Side-chain changes in a minibinder against a Rhodoplanes plasmid stabilization protein

The target is a plasmid stabilization protein from Rhodoplanes, and the sequence used here may represent just one domain of it.

Target sequence: MASGRPKLLWSPEAERDLGDVYDHVAAAGSPKAATHVLISIDQACRRLIDYPHKGPSREELAPDLRSIVVHPYVIFYRPTDIAIEIVRVLHGRRDIDAIFGEP

The binder is an 87-residue minibinder, with this starting sequence: EEEEEEEGETEEERRRKRMRRRILRRLLEFFMFARRIKQKRENGEEVSEEERKEFEEFKKDLEEEKREFGDEDEELRDVFEEIMALL

In silico complex, binder last:
């Protein structure tokens, strides 16, 4: 029987993005600050289980894509009937259009 | 990230910087693992015995590395404790 609650799934790219976020924040500030940022991102993603459509649509970037913000990072995700797929975690100043346009 | 070397650093100081970086990297890996465990529980899935053993081994290895490093670095201690408290 399918659960009424979607599963939370992380793409390989999003997991690498978390590592990049950690490295950047730790170098620019501190490992403690970096840890707090990762915990905040994780918590925000887990809340999407209960609120799959919380983030606005980003269809201009990719089909069915949505985003939420954990300042200064943007979390890109895709809700389906059975899952919340975390697609990318990117700094808001990055060229988002170019990143989603890459082959 | 490239470690910036300062003039006058002793071999002991350089070794400590390398060890600190190694522990922090492994703490990040442990965070990713702990996050997957938490995700499984939120998905309604059971955590397997293999996953529990892997978690405990990872935790014990980190505790040993931290013990060898010492307690002088308050920030490393804080990060260590926060990550260890996740599960």
């Amino acid at each position: 029987m399918a659960s009424g609650r979607p599963k939370l799934l992380w793409s390989p790219e999003a997991e690498r993005d978390l590592g990049d976020v950690y490295d950047h924040v730790a170098a620019a500030g501190s490992p403690k600050a970096a840890t707090h940022v990762l915990i905040s991102i994780d918590q925000a993603c887990r809340r999407l289980i209960d609120y799959p459509h919380k983030g606005p649509s980003r269809e201009e970037l990719a089909p069915d894509l949505r985003s939420i913000v954990v300042h200064p990072y943007v979390i890109f995700y895709r809700p389906t009937d059975i899952a919340i797929e975390i697609v990318r975690v990117l700094h808001g100043r990055r060229d988002i259009d170019a990143i989603f346009g890459e082959p | 990230e490239e470690e910036e070397e300062e003039e006058g650093e002793t071999e002991e100081e350089r070794r400590r910087k390398r060890m600190r970086r190694r522990i922090l990297r492994r703490l990040l890996e442990f965070f990713m693992f702990a996050r997957r465990i938490k995700q499984k529980r939120e998905n309604g899935e059971e955590v397997s015995e293999e996953e529990r053993k892997e978690f405990e081994e990872f935790k014990k290895d980190l505790e040993e590395e931290k013990r060898e490093f010492g307690d002088e670095d308050e920030e490393l201690r804080d990060v260590f404790e926060e990550i260890m408290a996740l599960l």

The site combines a helical surface with a short stretch of strand. The target's helices present hydrophobic residues, including Leu18, Tyr22, Pro31, Leu38 and Ile39, alongside the charged Glu15, Lys32, Asp42 and Arg46, while the strand contributes Lys7 through Trp10. The binder faces this surface with its first and third helices.

All structures and binding effects described here are computed predictions, and none has been measured. Each variant is built from, and compared with, the best design so far, called the template. Substitutions always refer to the binder.

1. F31V replaces a helix 1 phenylalanine that rests against the target's Leu38 and Ile39. The variant ranks far worse, with no reliable bound pose. Valine is much shorter and less comfortable in a helix, so it probably cannot cover the hydrophobic patch that the ring reaches.

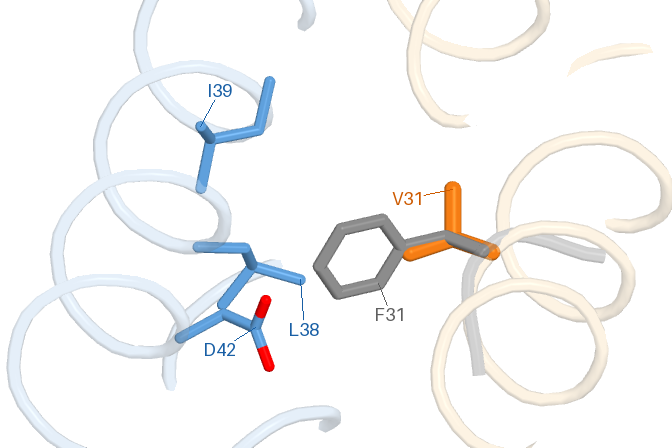
F31V overlaid on the template's pose near target Leu38, Ile39 and Asp42, with the old side chain gray, the new one orange and target residues blue. In every panel, a dashed line is a polar contact in that particular model; the text counts only contacts that most of the models share.

2. E1M/R36Q/E75G alters three binder positions. Glu1 has no steady partner and Arg36 only grazes target Glu15, while Glu75, in helix 3, hydrogen-bonds to target Ser30 and the Lys32 backbone and lies against Pro31 and Lys32. The modelled interaction gets much weaker, and the binder's placement becomes uncertain. Losing the Glu75 contacts is a plausible cause, though the three effects cannot be separated.

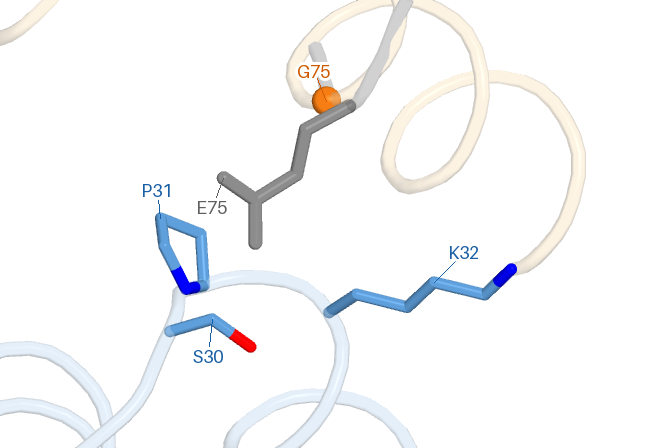
E75G superimposed on the template's pose, beside target Ser30, Pro31 and Lys32.

3. L24I exchanges the helix 1 leucine touching target Pro31 for its isomer. The ranking is far worse, and no dependable pose emerges. Isoleucine branches right next to the backbone, which might crowd this spot, but the contacts do not explain so large an effect.

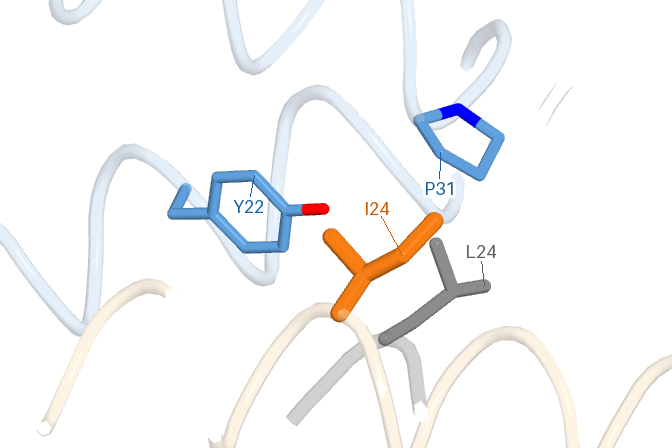
L24I with target Tyr22 and Pro31.

4. E42R/E75L/D78H replaces three acidic residues. Binder Glu42 forms a salt bridge with target Arg46, Glu75 holds the target's Ser30–Lys32 segment, and Asp78 pairs with target Lys32. This variant ranks far worse and cannot be placed with confidence. Stripping negative charge from opposite two basic residues probably hurts, although the cost of each substitution is unknown.

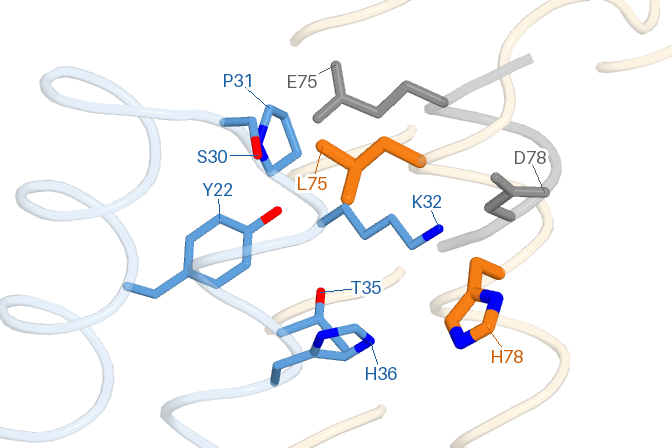
E75L and D78H laid onto the template's pose, near target Ser30, Pro31, Lys32 and His36.

5. E42R alone reverses the charge of the helix 1 residue paired with target Arg46. The modelled interaction again becomes much weaker, with no trustworthy pose. An attraction has presumably turned into repulsion between two arginines. This substitution could suffice to explain the previous result, which therefore says little about positions 75 and 78.

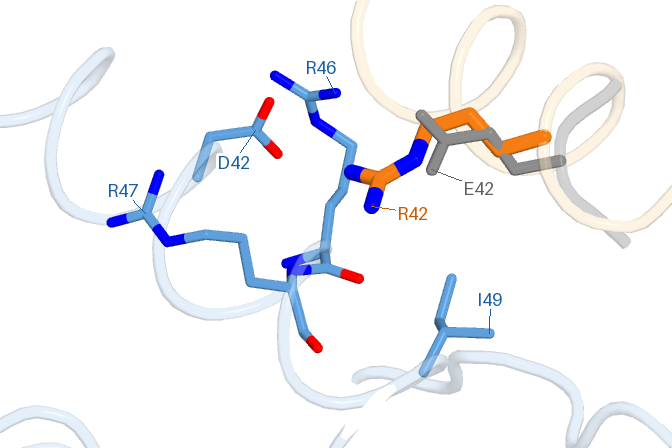
E42R overlaid on the template's pose, with target Asp42, Arg46 and Ile49.

6. L24S puts a small polar residue in place of the leucine against target Pro31. The ranking is essentially unchanged, and the template keeps leucine. Ser24 still touches Pro31 and adds hydrogen bonds to target Tyr22, one involving backbone. These may offset the lost hydrophobic surface, suggesting that local fit matters more here than hydrophobicity.

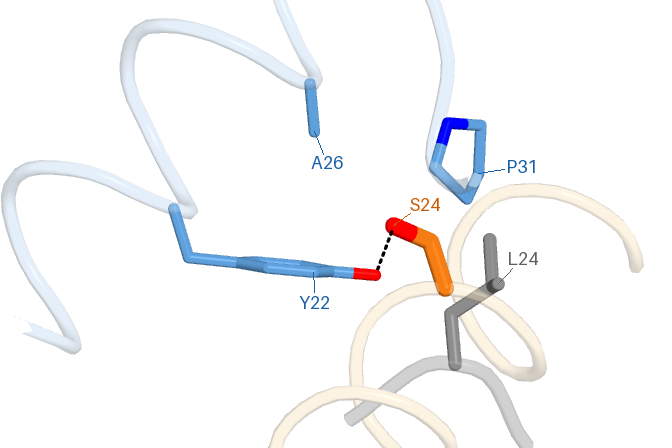
L24S beside target Tyr22, Ala26 and Pro31.

7. L24Y/L28I/E82Y changes the binder's Leu24, on target Pro31; Leu28, on target Tyr22; and Glu82, hydrogen-bonded to target His36. The variant ranks worse. Tyr24 keeps Pro31, Ile28 reaches Leu38 as well as Tyr22, and Tyr82 trades His36 for Ile39. Binder Glu75 and Val79 both lose Pro31, Glu75 also loses its bond to the Lys32 backbone, and Val79 picks up target Thr35. Together, the substitutions may nudge helix 3 out of position.

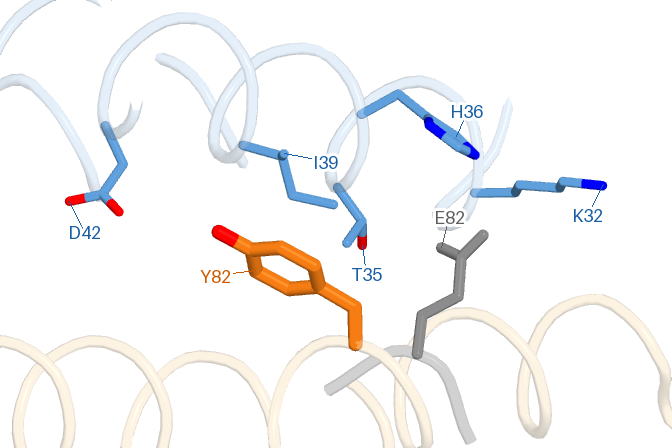
E82Y among target Lys32, Thr35, His36 and Ile39.

8. K38D/E42D/N43E acts on the end of helix 1, where Lys38 brushes target Arg46, Glu42 pairs with that arginine, and Asn43 lies against target Lys7. The modelled interaction gets far weaker, leaving no credible pose. Added acids might seem to suit these basic partners, but the shorter side chain at 42 may reach poorly, and the clustered charges may repel each other or the target's Asp42. No one substitution can be blamed.

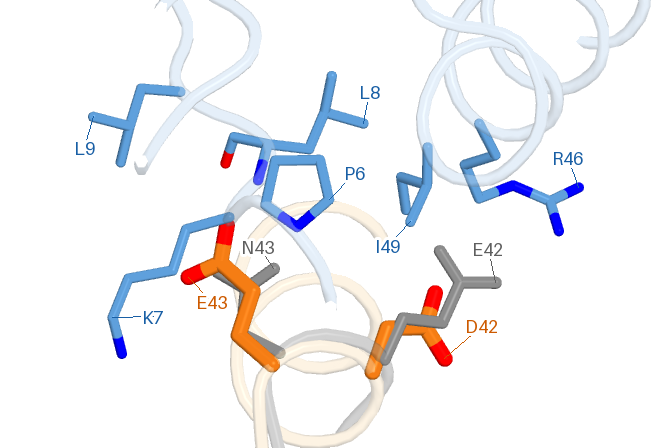
N43E and E42D placed on the template's pose, near target Lys7, Leu8 and Arg46.

9. V79E introduces a charge where a helix 3 valine nestles against target Pro31 and Lys32. It ranks far worse, and the binding geometry is unresolved. Despite the nearby lysine, this looks like a nonpolar contact, where a carboxylate would give up water without adequate compensation.

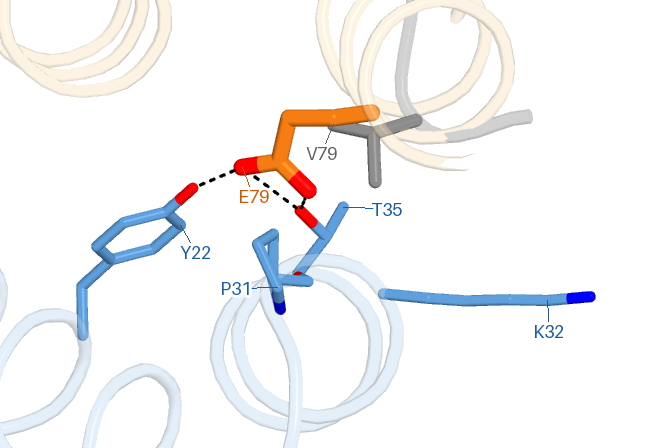
V79E with target Pro31, Lys32 and Thr35.

10. E42G removes the side chain that pairs with target Arg46. The modelled interaction gets weaker. Gly42 has no lasting target contact, although binder Met32 now touches target Glu15. The drop is smaller than with E42R, consistent with a lost attraction costing less than an added repulsion. Glycine may also loosen the helix.

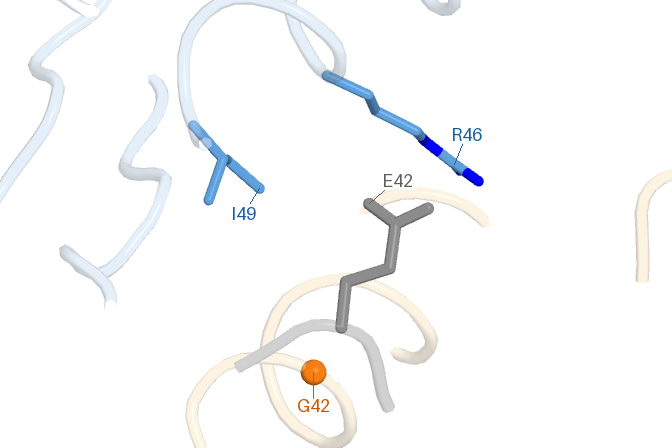
E42G near target Arg46 and Ile49.

11. Q39M/E75M/E82G replaces three hydrogen-bonding residues. Gln39 lies on target Leu8 and bonds to its backbone, Glu75 bonds to target Ser30 and the Lys32 backbone, and Glu82 bonds to target His36. The result ranks far worse, without a convincing pose. None of the new side chains can reproduce those bonds, so their combined loss is a likely cause.

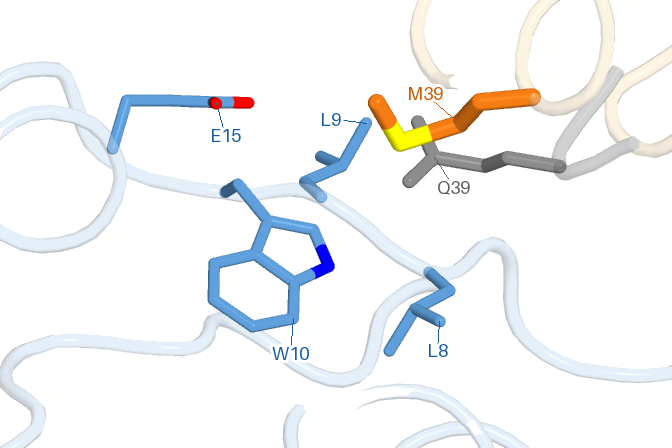
Q39M beside target Leu8, Leu9, Trp10 and Glu15.

12. M32V shortens the helix 1 methionine that reaches target Leu18. The variant ranks worse. Val32 touches target Glu15 instead of Leu18, and the neighboring binder residue Phe31 loses target Ile39. Valine appears too short to meet the hydrophobic partner at this position.

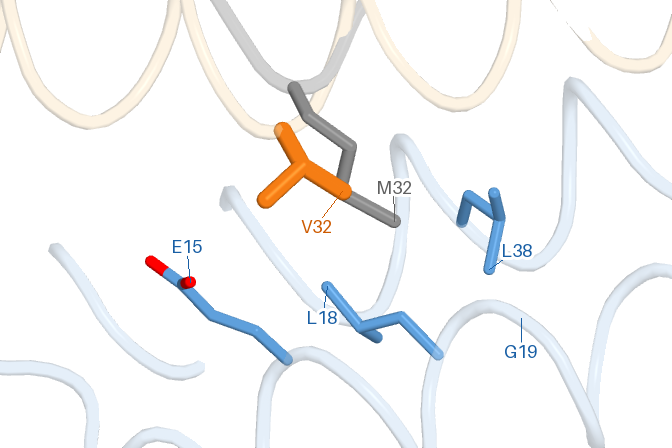
M32V with target Glu15, Leu18 and Leu38.

13. M32L substitutes leucine for the same methionine on target Leu18. The modelled interaction gets stronger, and this variant becomes the template. Leu32 preserves the Leu18 contact, so the gain is not explained by a new partner. Leucine probably supplies the reach that valine lacks, with less flexibility to lose on binding than methionine.

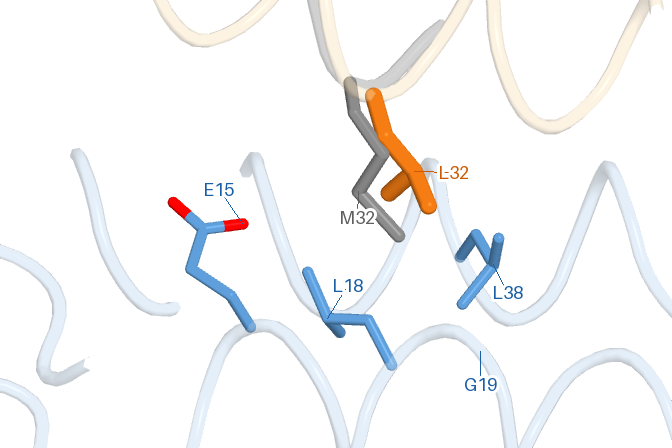
M32L with target Glu15, Leu18 and Leu38.

14. R25K/F31Y/E82M changes Arg25, salt-bridged to target Asp23; Phe31, against target Leu38 and Ile39; and Glu82, bonded to target His36. The combination ranks better, and all three substitutions join M32L in the template. Lys25 has no steady partner, Tyr31 keeps only Leu38, and Met82 spreads across the target's Lys32, Thr35, His36 and Ile39. That broader packing is an appealing explanation, but no variant tests E82M alone.

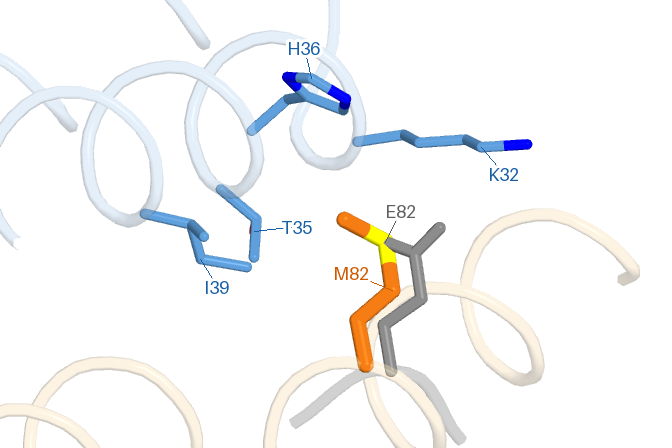
E82M among target Lys32, Thr35, His36 and Ile39.

15. Q39D replaces a glutamine that, in the current template, simply rests on target Leu8. The modelled interaction gets much weaker. Asp39 leaves Leu8 for a salt bridge with target Arg46, which binder Lys38 now touches too. Meanwhile, binder Arg35 loses its salt bridge to target Asp42, and binder Asp78 stops packing against target Lys32. The new ion pair apparently does not repay these losses.

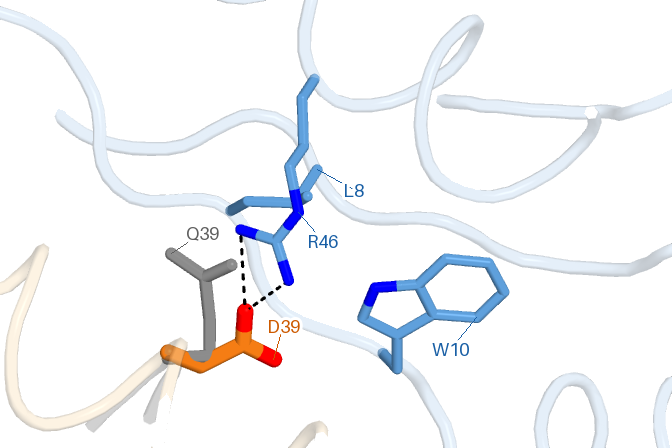
Q39D near target Leu8, Trp10 and Arg46.

16. Q39F puts an aromatic ring in place of that same glutamine on target Leu8. The ranking falls to far worse than the template's, and no pose is well supported. The ring may be too bulky beside the strand. Taken with Q39D, this suggests a preference for glutamine's particular length and neutral polarity.

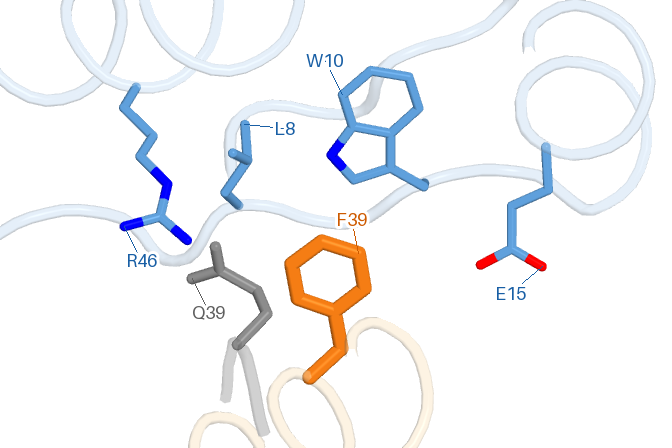
Q39F beside target Leu8, Trp10, Glu15 and Arg46.

17. K38R swaps a helix 1 lysine that makes only glancing contact with target Arg46. This variant ranks better and is carried forward as the template. Arg38 forms a salt bridge with target Asp42, while also sitting close to the like-charged Arg46. Its long side chain and broad guanidinium group seem to engage the aspartate well enough to outweigh that repulsion.

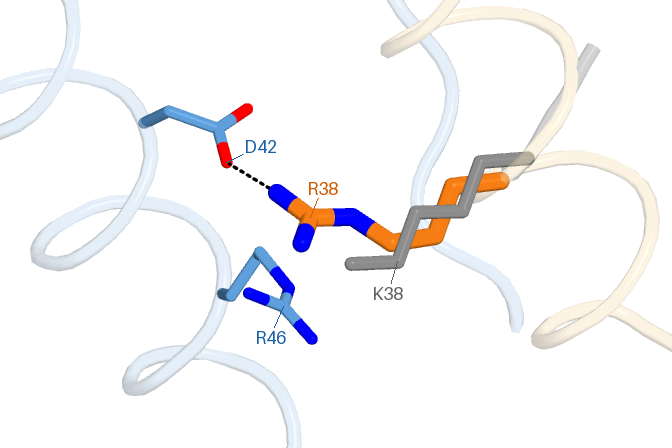
K38R with target Asp42 and Arg46.

18. E75S trims the glutamate that bonds to target Ser30 and the Lys32 backbone and lies against Pro31 and Lys32. The modelled interaction gets weaker, so glutamate stays. Ser75 makes neither hydrogen bond and only skims Pro31 and Lys32, although binder Arg35 gains packing against target Asp42. Serine is polar but probably too short to hold the start of this target helix.

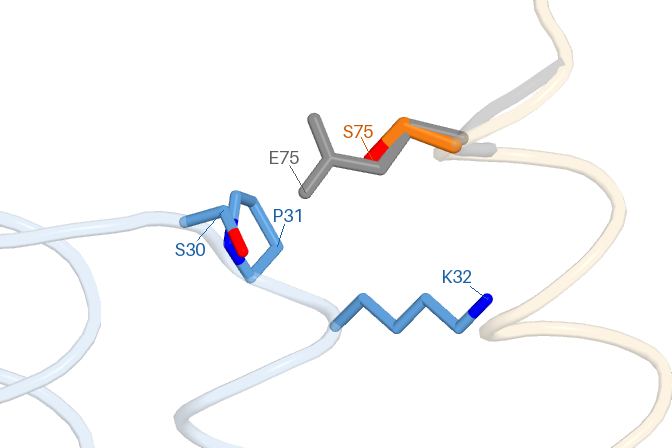
E75S near target Ser30, Pro31 and Lys32.

19. L28G removes the helix 1 side chain resting on target Tyr22. The variant ranks far worse. Gly28 scarcely reaches Tyr22, and binder Ile83 loses target Thr35, while binder Arg35 gains packing against target Asp42. Glycine likely leaves a gap in the hydrophobic interface and may destabilize the helix as well.

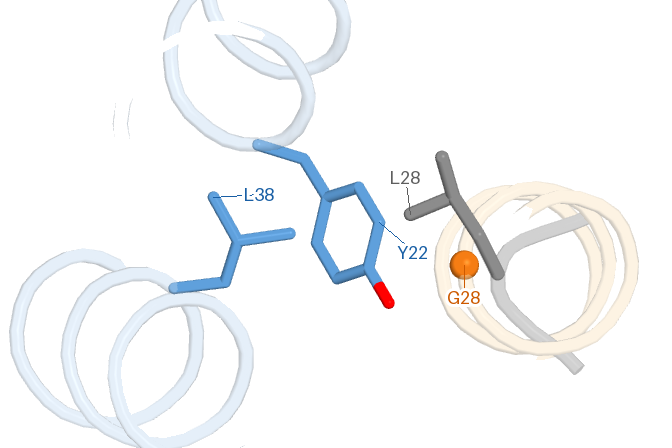
L28G with target Tyr22 and Leu38.

The best design overall is variant 17, which carries R25K/F31Y/M32L/K38R/E82M. It ranks far better than the starting design, and its interface is predicted with confidence.

Final sequence: EEEEEEEGETEEERRRKRMRRRILKRLLEFYLFARRIRQKRENGEEVSEEERKEFEEFKKDLEEEKREFGDEDEELRDVFEMIMALL

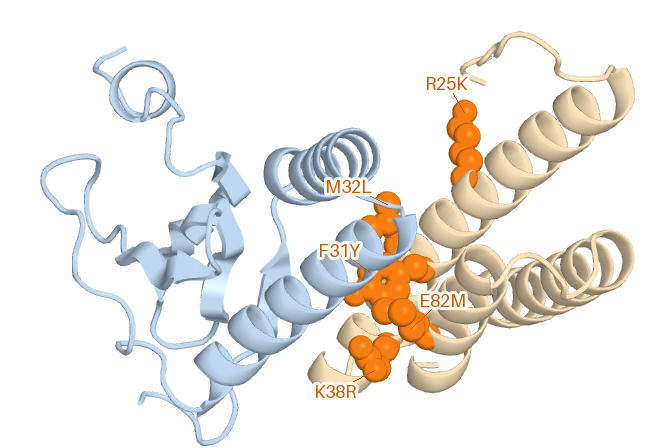
The final complex, with the target pale blue, the binder pale orange and the side chains that differ from the start shown as orange spheres.

For this target, the predictions favor a hydrophobic center on binder helix 1: leucine at 28 against target Tyr22, an aromatic ring at 31 against target Leu38 and Ile39, and leucine at 32 against target Leu18. Position 24, by target Pro31, accepts leucine or serine. On helix 3, they favor a nonpolar residue such as valine at 79, against target Pro31 and Lys32. Methionine at 82 packs broadly around target His36, though its benefit, like that of tyrosine at 31, is seen only in combination.

Around that center, the predictions favor polar residues with the right charge and reach: arginine at 38 for target Asp42, glutamine at 39 for target Leu8, glutamate at 42 for target Arg46, and glutamate at 75 for the target's Ser30–Lys32 segment. The final model also pairs binder Arg35 with target Asp42, Arg36 with target Glu15, Glu45 with target Lys7 and Asp78 with target Lys32, although none of these positions is varied alone.

The changes to avoid, on these predictions, are isoleucine at 24, glycine at 28, valine at 31 or 32, aspartate or phenylalanine at 39, arginine or glycine at 42, serine at 75 and glutamate at 79.